# Side-chain changes in a nanobody designed against an RNA polymerase sigma subunit

## The target and its site

The target is an RNA polymerase sigma subunit, or possibly one domain of it, from the Bacteroidota/Chlorobiota group. Sigma subunits direct bacterial RNA polymerase to promoters.

Target sequence: MNIMKNTELSKDRLFLDEIYIHHKYFLNVARKMTMNEFDAENLLQDTFIRAYRFLDSFEPGSNAKAWTYRIMKNLFINFNRKKQAHPCYSLDTITHEPHTEEGESRLKYFEIVRIIESIKDDYRQVIVLFHLQEFSLIEISKKLNWPLGTVKSRLHRARKEFRKVFEETT

The site is mostly helical. One stretch of the target presents Tyr25, Asn28, Val29, Arg31, Lys32 and Met33, followed by Met35 in a loop. Another presents Asn63 in a loop, then the helical Lys65, Ala66, Tyr69, Lys73, Phe76 and Ile77. The surface thus mixes hydrophobic and basic side chains.

Starting nanobody (VHH): EVQLQASGGGLVQAGGSLRLSCAASRSISGIVADGWYRQAPGKQRELVASILSFGYKNYPDSVKGRFAISRDNAENTVYLQMNSLKPEDTAVYYCNTFLLSGEDFWGQGTQVTVSS

Co-folded model of the target and the binder:
Amino acid sequence: MNIMKNTELSKDRLFLDEIYIHHKYFLNVARKMTMNEFDAENLLQDTFIRAYRFLDSFEPGSNAKAWTYRIMKNLFINFNRKKQAHPCYSLDTITHEPHTEEGESRLKYFEIVRIIESIKDDYRQVIVLFHLQEFSLIEISKKLNWPLGTVKSRLHRARKEFRKVFEETT
Amino acid sequence: EVQLQASGGGLVQAGGSLRLSCAASRSISGIVADGWYRQAPGKQRELVASILSFGYKNYPDSVKGRFAISRDNAENTVYLQMNSLKPEDTAVYYCNTFLLSGEDFWGQGTQVTVSS
Repeated sequence: MNIMKNTELSKDRLFLDEIYIHHKYFLNVARKMTMNEFDAENLLQDTFIRAYRFLDSFEPGSNAKAWTYRIMKNLFINFNRKKQAHPCYSLDTITHEPHTEEGESRLKYFEIVRIIESIKDDYRQVIVLFHLQEFSLIEISKKLNWPLGTVKSRLHRARKEFRKVFEETT
Repeated sequence: EVQLQASGGGLVQAGGSLRLSCAASRSISGIVADGWYRQAPGKQRELVASILSFGYKNYPDSVKGRFAISRDNAENTVYLQMNSLKPEDTAVYYCNTFLLSGEDFWGQGTQVTVSS
């Protein structure tokens, strides 16, 4: 079913390239909103799950941070309404059905995150930039401030690690 | 380029009040959050107040009910009102503005010293 996987890979590339690449930025935003590390991580997770679910409504090349921030803001406002009405309420108690569009997006999000997090930081940066964001090696060298030879060698090793982990988990 | 100027620190007795100001050199668009942080000697910098672009304010328990953050858009200034000050509030206080672009502006520190 390679044709079906190619469509999913295109959506996955857009999500990683435009949205997930800002995960550290949005974790920082979530920390400022919640002032609670547990709630910040859950708010970030729910934000990215919704961003993946509704990615078709995102215009590629537009302001991805603004689009994603609006999702996070709306989730945070909704969380606070429920927390005021029920003080022990937390984002961890929100349940997602695995057979709905949101539930399927949640499962796919966790698959992508698990693969990315299993790779060493340097390799992860290079594989995301080269394969998912389609930067040239020269562009990656400038973006990361690494010598071009370092970019090439880390990309080679990163491809090997990603293929190994991907094959082991799929 | 935006510059943040923090002021209003000083020496105050326990139970007293201070108002910190953080003035921006020009108006800023695309603000996500303004914040006040503090750092005591030998400790990590910690957030003590934030105000989000939509007006929501947040405080850690250690200062909740004593500190109040506000923003005056006409003056491009963020304030921290600190009441019922305690010796443990002694620190250098820094203001911060965080933009949707990812830019992160910091003011210079202003010393707050609370004597018993």

Residues are numbered sequentially along each chain, without an antibody numbering scheme. Every structure and every effect on binding described here is computed, and none has been checked by experiment. Each step changes the running best and is compared with it.

## Step 1: L100T

L100T, in CDR3, is predicted to weaken binding. The binder's Leu100 lies against the target's Lys65, Ala66 and Tyr69, whereas the threonine variant cannot be placed reliably. A shorter, more polar side chain probably covers this patch less well. Leucine stays.

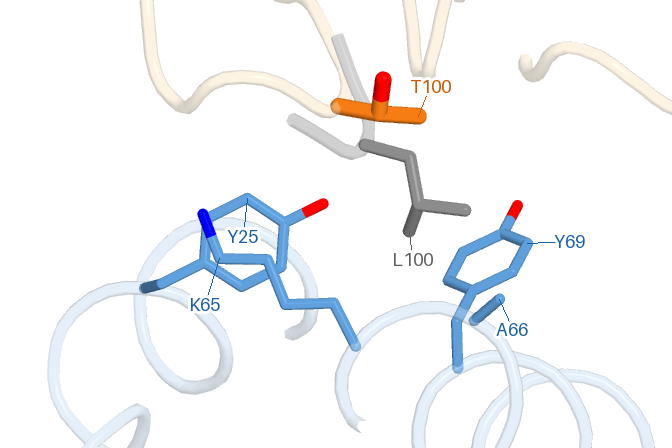
L100T beside target Tyr25, Lys65, Ala66 and Tyr69, with the old side chain gray, the new one orange and target residues blue. The close-ups each come from a single predicted structure, whose polar contacts are dashed; the discussion ignores those that don't recur across predictions.

## Step 2: D104E

D104E leaves predicted binding essentially unchanged. Asp104 in CDR3 has no lasting contact with the target, and the longer glutamate only grazes the target's Asn28 and Lys32. The extra reach seems to add little, and the change is not kept.

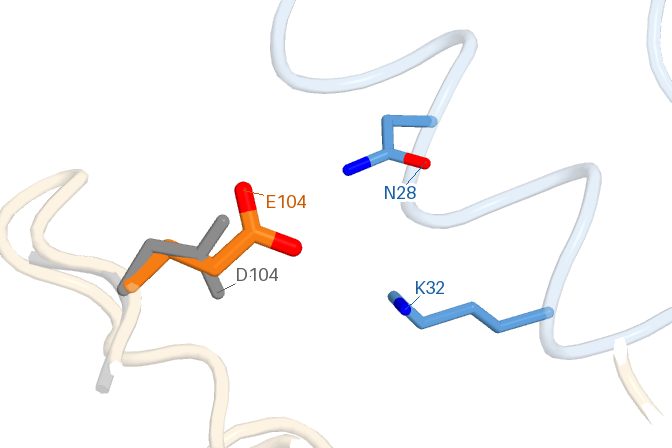
D104E with target Asn28 and Lys32.

## Step 3: L52Y

The CDR2 change L52Y underperforms in silico. The binder's Leu52 rests on the target's Met33, but with tyrosine the model finds no dependable binding arrangement. The ring and its hydroxyl may together be hard to accommodate against this nonpolar neighbor. The running best retains leucine.

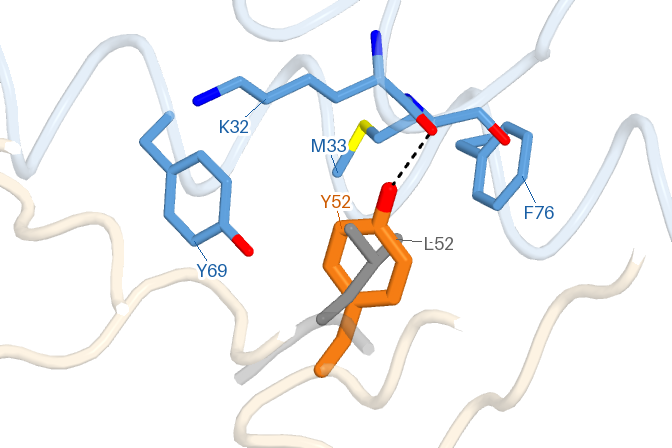
L52Y with target Lys32, Met33, Tyr69 and Phe76.

## Step 4: L52R

L52R is strongly disfavored by the calculation. In place of leucine's contact with the target's Met33, there is again no trustworthy model of the complex. Arginine would bring a positive charge into a hydrophobic contact close to the target's Lys32, so desolvation and repulsion are both plausible costs. The change is dropped.

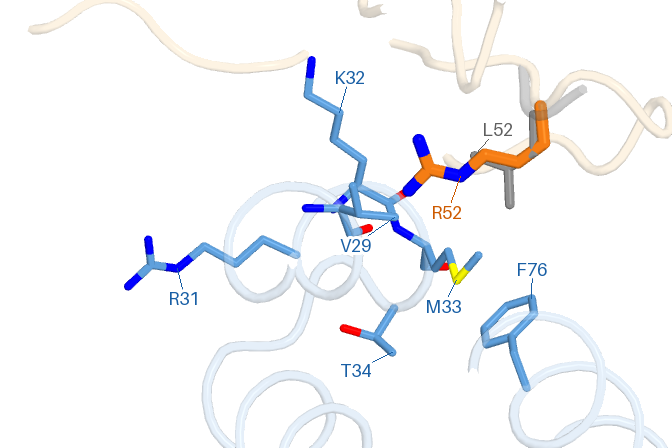
L52R, with the variant laid onto the earlier design's pose, near target Val29, Arg31, Lys32, Met33 and Phe76.

## Step 5: G102S

The calculation is indifferent to G102S in CDR3. Gly102 only brushes the target's Tyr25 and Lys65, while serine sits against Tyr25 and hydrogen-bonds to Lys65. The new bond may merely replace one that the lysine would make with water. Glycine is retained.

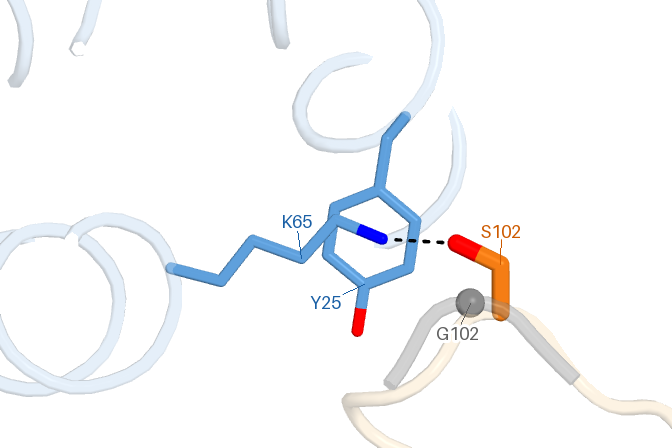
G102S with target Tyr25 and Lys65.

## Step 6: Y56F

Y56F, in CDR2, makes no appreciable difference in silico. Tyrosine and phenylalanine both lie against the target's Phe76 and Asn80, which suggests that the hydroxyl contributes little. The starting design remains the running best.

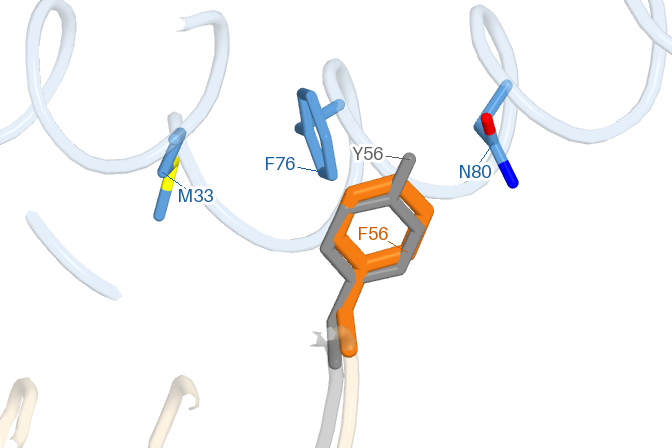
Y56F with target Met33, Phe76 and Asn80.

## Step 7: S101D

With S101D, predicted binding stays about level. This CDR3 residue hydrogen-bonds to the target's Lys65 through its backbone, which serine and aspartate can do equally. A negative charge near the lysine brings no evident benefit, and serine stays.

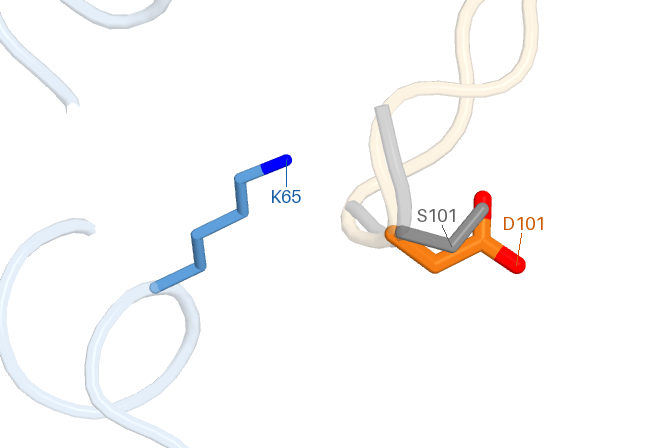
S101D with target Lys65.

## Step 8: Y56S

Y56S is predicted to strengthen binding and enters the running best. Where tyrosine leans on the target's Phe76 and Asn80, serine scarcely reaches them. Elsewhere, the binder's Ala33 gains contact with the target's Lys32, and the binder's Asn58 loses its hydrogen bond to the backbone of target Met33. Since Y56F is neutral, the gain seems to come from removing the ring, which may let the nanobody settle differently on the site.

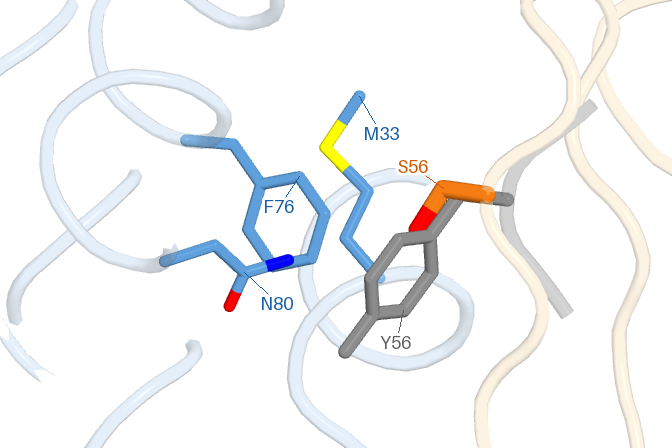
Y56S with target Met33, Phe76 and Asn80.

## Step 9: D104E

On the Ser56 background, D104E is neither favored nor disfavored by the calculation. Aspartate still lacks a persistent partner, while glutamate now forms a salt bridge with the target's Lys32. Pairing the charges may only just repay the cost of desolvating them and ordering a flexible side chain. Asp104 is kept.

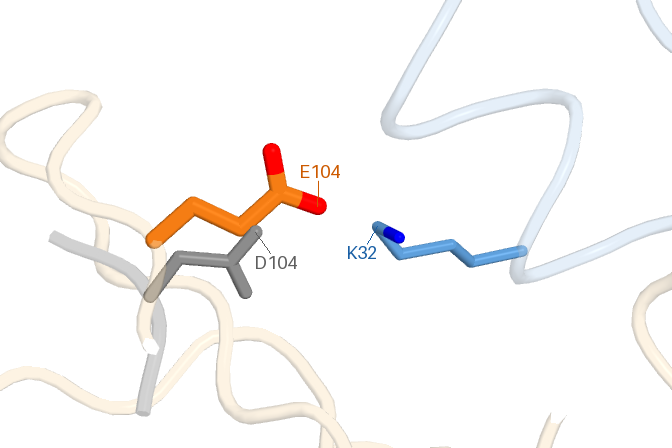
D104E with target Lys32.

## Step 10: Y59F

Y59F, in CDR2, is predicted to diminish binding sharply. Both residues make only glancing contact with the target's Met35, so the contacts do not explain the result. The hydroxyl might support the nanobody's own structure, but this is conjecture. Tyrosine stays.

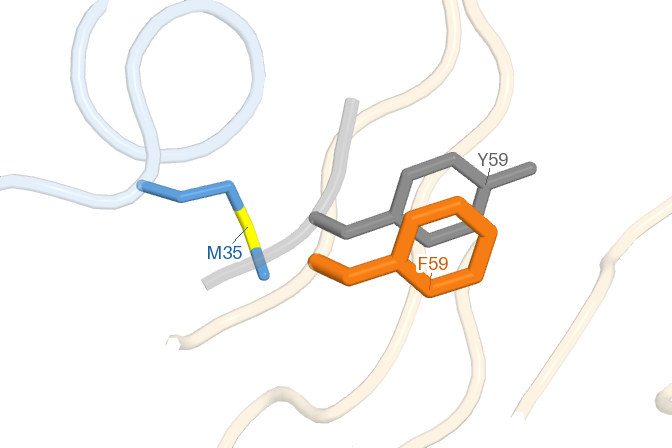
Y59F with target Met35.

## Step 11: F54Y

F54Y underperforms by a wide margin in silico. Phe54 in CDR2 nestles among the target's Met33, Lys73, Phe76 and Ile77, and the tyrosine variant has no convincing placement. The added hydroxyl probably finds neither room nor a partner in these largely nonpolar surroundings. Phenylalanine is retained.

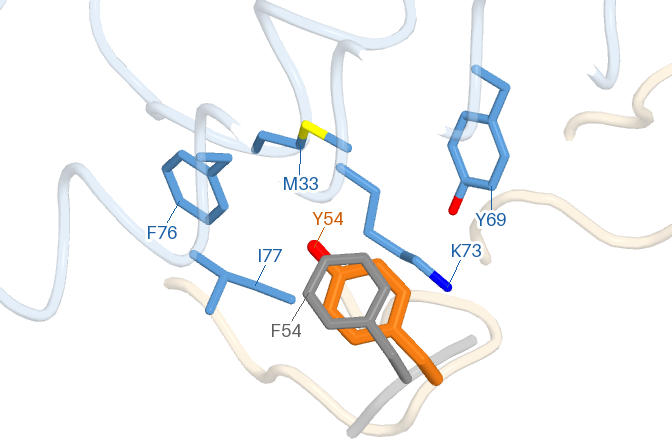
F54Y with target Met33, Tyr69, Lys73, Phe76 and Ile77.

## Step 12: N96G

The calculation heavily disfavors N96G, at the base of CDR3. The binder's Asn96 hydrogen-bonds to the target's Lys32 in the starting design, though it makes only faint contact in the running best. With glycine, the binding geometry becomes uncertain. So light a contact hardly accounts for the result, and glycine may also loosen the loop. The change is discarded.

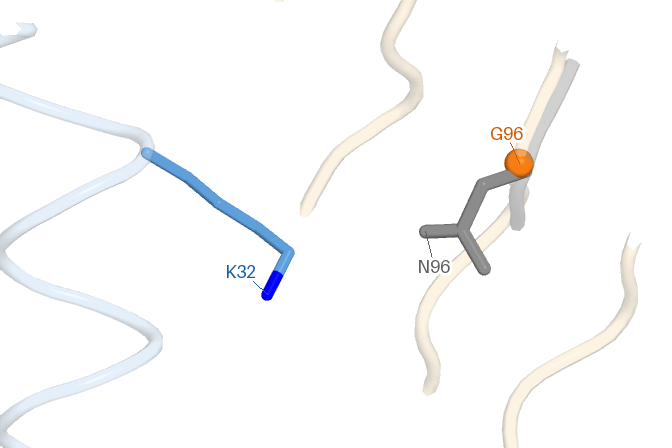
N96G with target Lys32.

## Step 13: N58D

N58D is predicted to weaken binding greatly. Asn58 in CDR2 lies against the target's Met35, whereas the aspartate variant yields no reliable complex. The two side chains have almost the same shape, so the likely cause is a charge placed against methionine, or the loss of the amide's ability to donate hydrogen bonds. Asparagine stays.

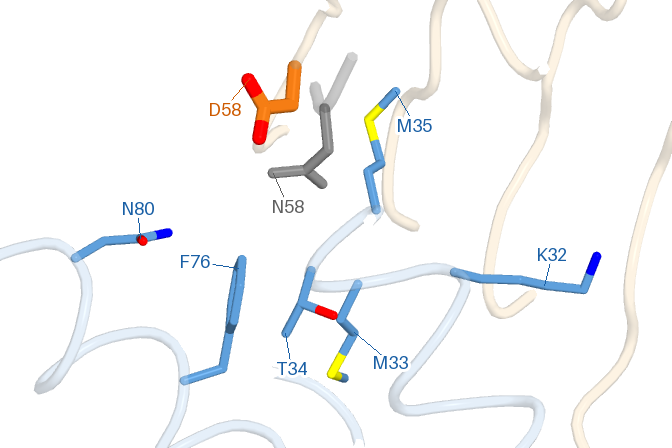
N58D with target Lys32, Met33, Thr34, Met35, Phe76 and Asn80.

## Step 14: F98L

F98L, in CDR3, outperforms the running best in silico and is carried forward. Phenylalanine contacts the target's Tyr25, Val29 and Lys32, and leucine keeps Tyr25 and Lys32 while releasing Val29. The binder's Ser50 and Leu52 now also press against Lys32, and the backbone hydrogen bond to Tyr25 that Leu100 makes in the preceding design passes to Leu99. A somewhat smaller hydrophobic side chain may allow neighboring residues to close around the lysine.

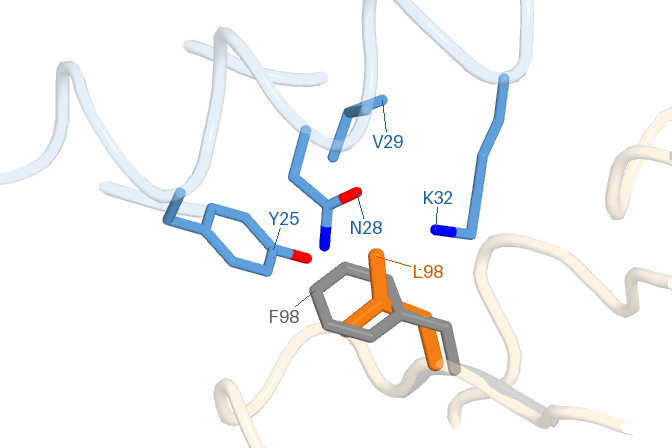
F98L with target Tyr25, Asn28, Val29 and Lys32.

## Step 15: L52F

L52F is predicted to boost binding and joins Y56S and F98L in the running best. Leu52 at this stage contacts the target's Lys32, Met33 and Phe76, and phenylalanine exchanges Phe76 for Val29. The binder's Asn58 gains contact with target Met33, while the binder's Ala33 leaves Lys32 and its Ser53 loses a hydrogen bond to target Tyr69.

The ring plausibly fills space near Val29 that F98L vacates. Taken with the tyrosine and arginine results, this suggests a preference for a wholly nonpolar side chain. Those variants come from the starting design, however, so the background may matter as well as the chemistry.

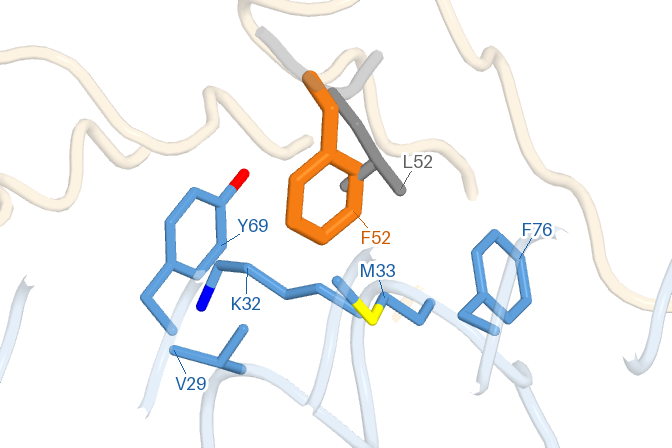
L52F with target Val29, Lys32, Met33, Tyr69 and Phe76.

## Step 16: L98A

L98A is disfavored by the calculation. The binder's Leu98 rests on the target's Tyr25 and Lys32, but alanine loses Tyr25 and only skims Lys32. The position appears to suit an intermediate size, with leucine fitting more easily than phenylalanine and covering surface that alanine cannot reach. Leucine is retained.

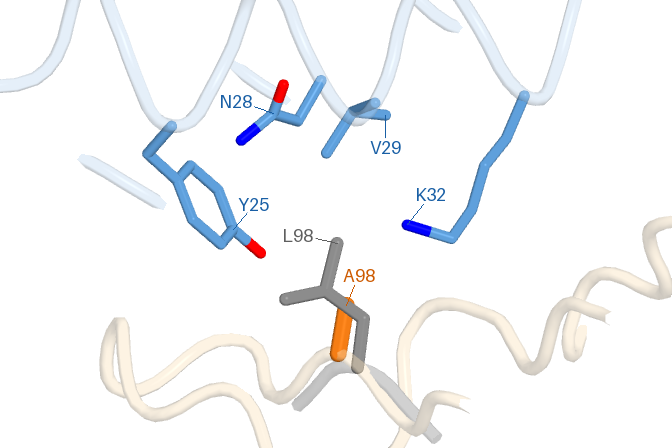
L98A with target Tyr25, Asn28, Val29 and Lys32.

## The resulting design

The best design overall carries L52F, Y56S and F98L. It far outperforms the starting nanobody in silico, and its interface is modeled with confidence.

Final sequence: EVQLQASGGGLVQAGGSLRLSCAASRSISGIVADGWYRQAPGKQRELVASIFSFGSKNYPDSVKGRFAISRDNAENTVYLQMNSLKPEDTAVYYCNTLLLSGEDFWGQGTQVTVSS

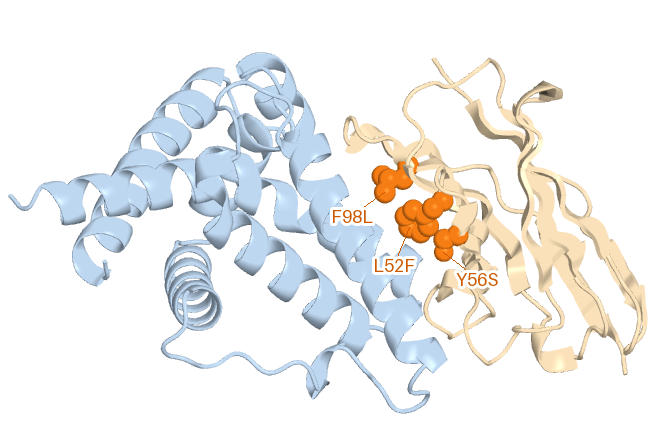
The whole final complex, with the target pale blue, the binder pale orange and the side chains that differ from the start shown as orange spheres.

## What the target asks of a binder

The predictions favor a binder that surrounds the target's Lys32 and covers the hydrophobic surface beside it. The binder's Tyr37 and Asn96 hydrogen-bond to this lysine, Ser50 bonds to its backbone, and Leu47, Ser50, Phe52 and Leu98 pack around it. Phenylalanine is preferred at binder position 52, against Val29 and Met33, and at 54, among Met33, Lys73, Phe76 and Ile77. Leucine suits position 98, against Tyr25, and position 100, against Lys65, Ala66 and Tyr69.

At the target's Met35, the predictions favor neutral Asn58, alongside framework Leu47 and Pro60. The binder's Val32 meets Tyr69, and the backbones of Leu99 and Ser101 bond to Tyr25 and Lys65, respectively. Of these supporting residues, Val32, Tyr37, Leu47, Ser50, Pro60 and Leu99 are never varied, so their ideal chemistry remains open. Position 56 fares better with a small serine than with an aromatic ring, and Tyr59 is worth keeping despite its slight contact.

The calculations argue against tyrosine at binder position 54 or, on the starting background, at 52, and against charge in the form of Arg52 or Asp58. They also disfavor trimming positions 96, 98 and 100 to glycine, alanine and threonine, respectively. Although the site is rich in lysine, the polar and acidic changes at 101, 102 and 104 bring no clear gain. The predicted improvements come from matching side-chain size and shape to the surface.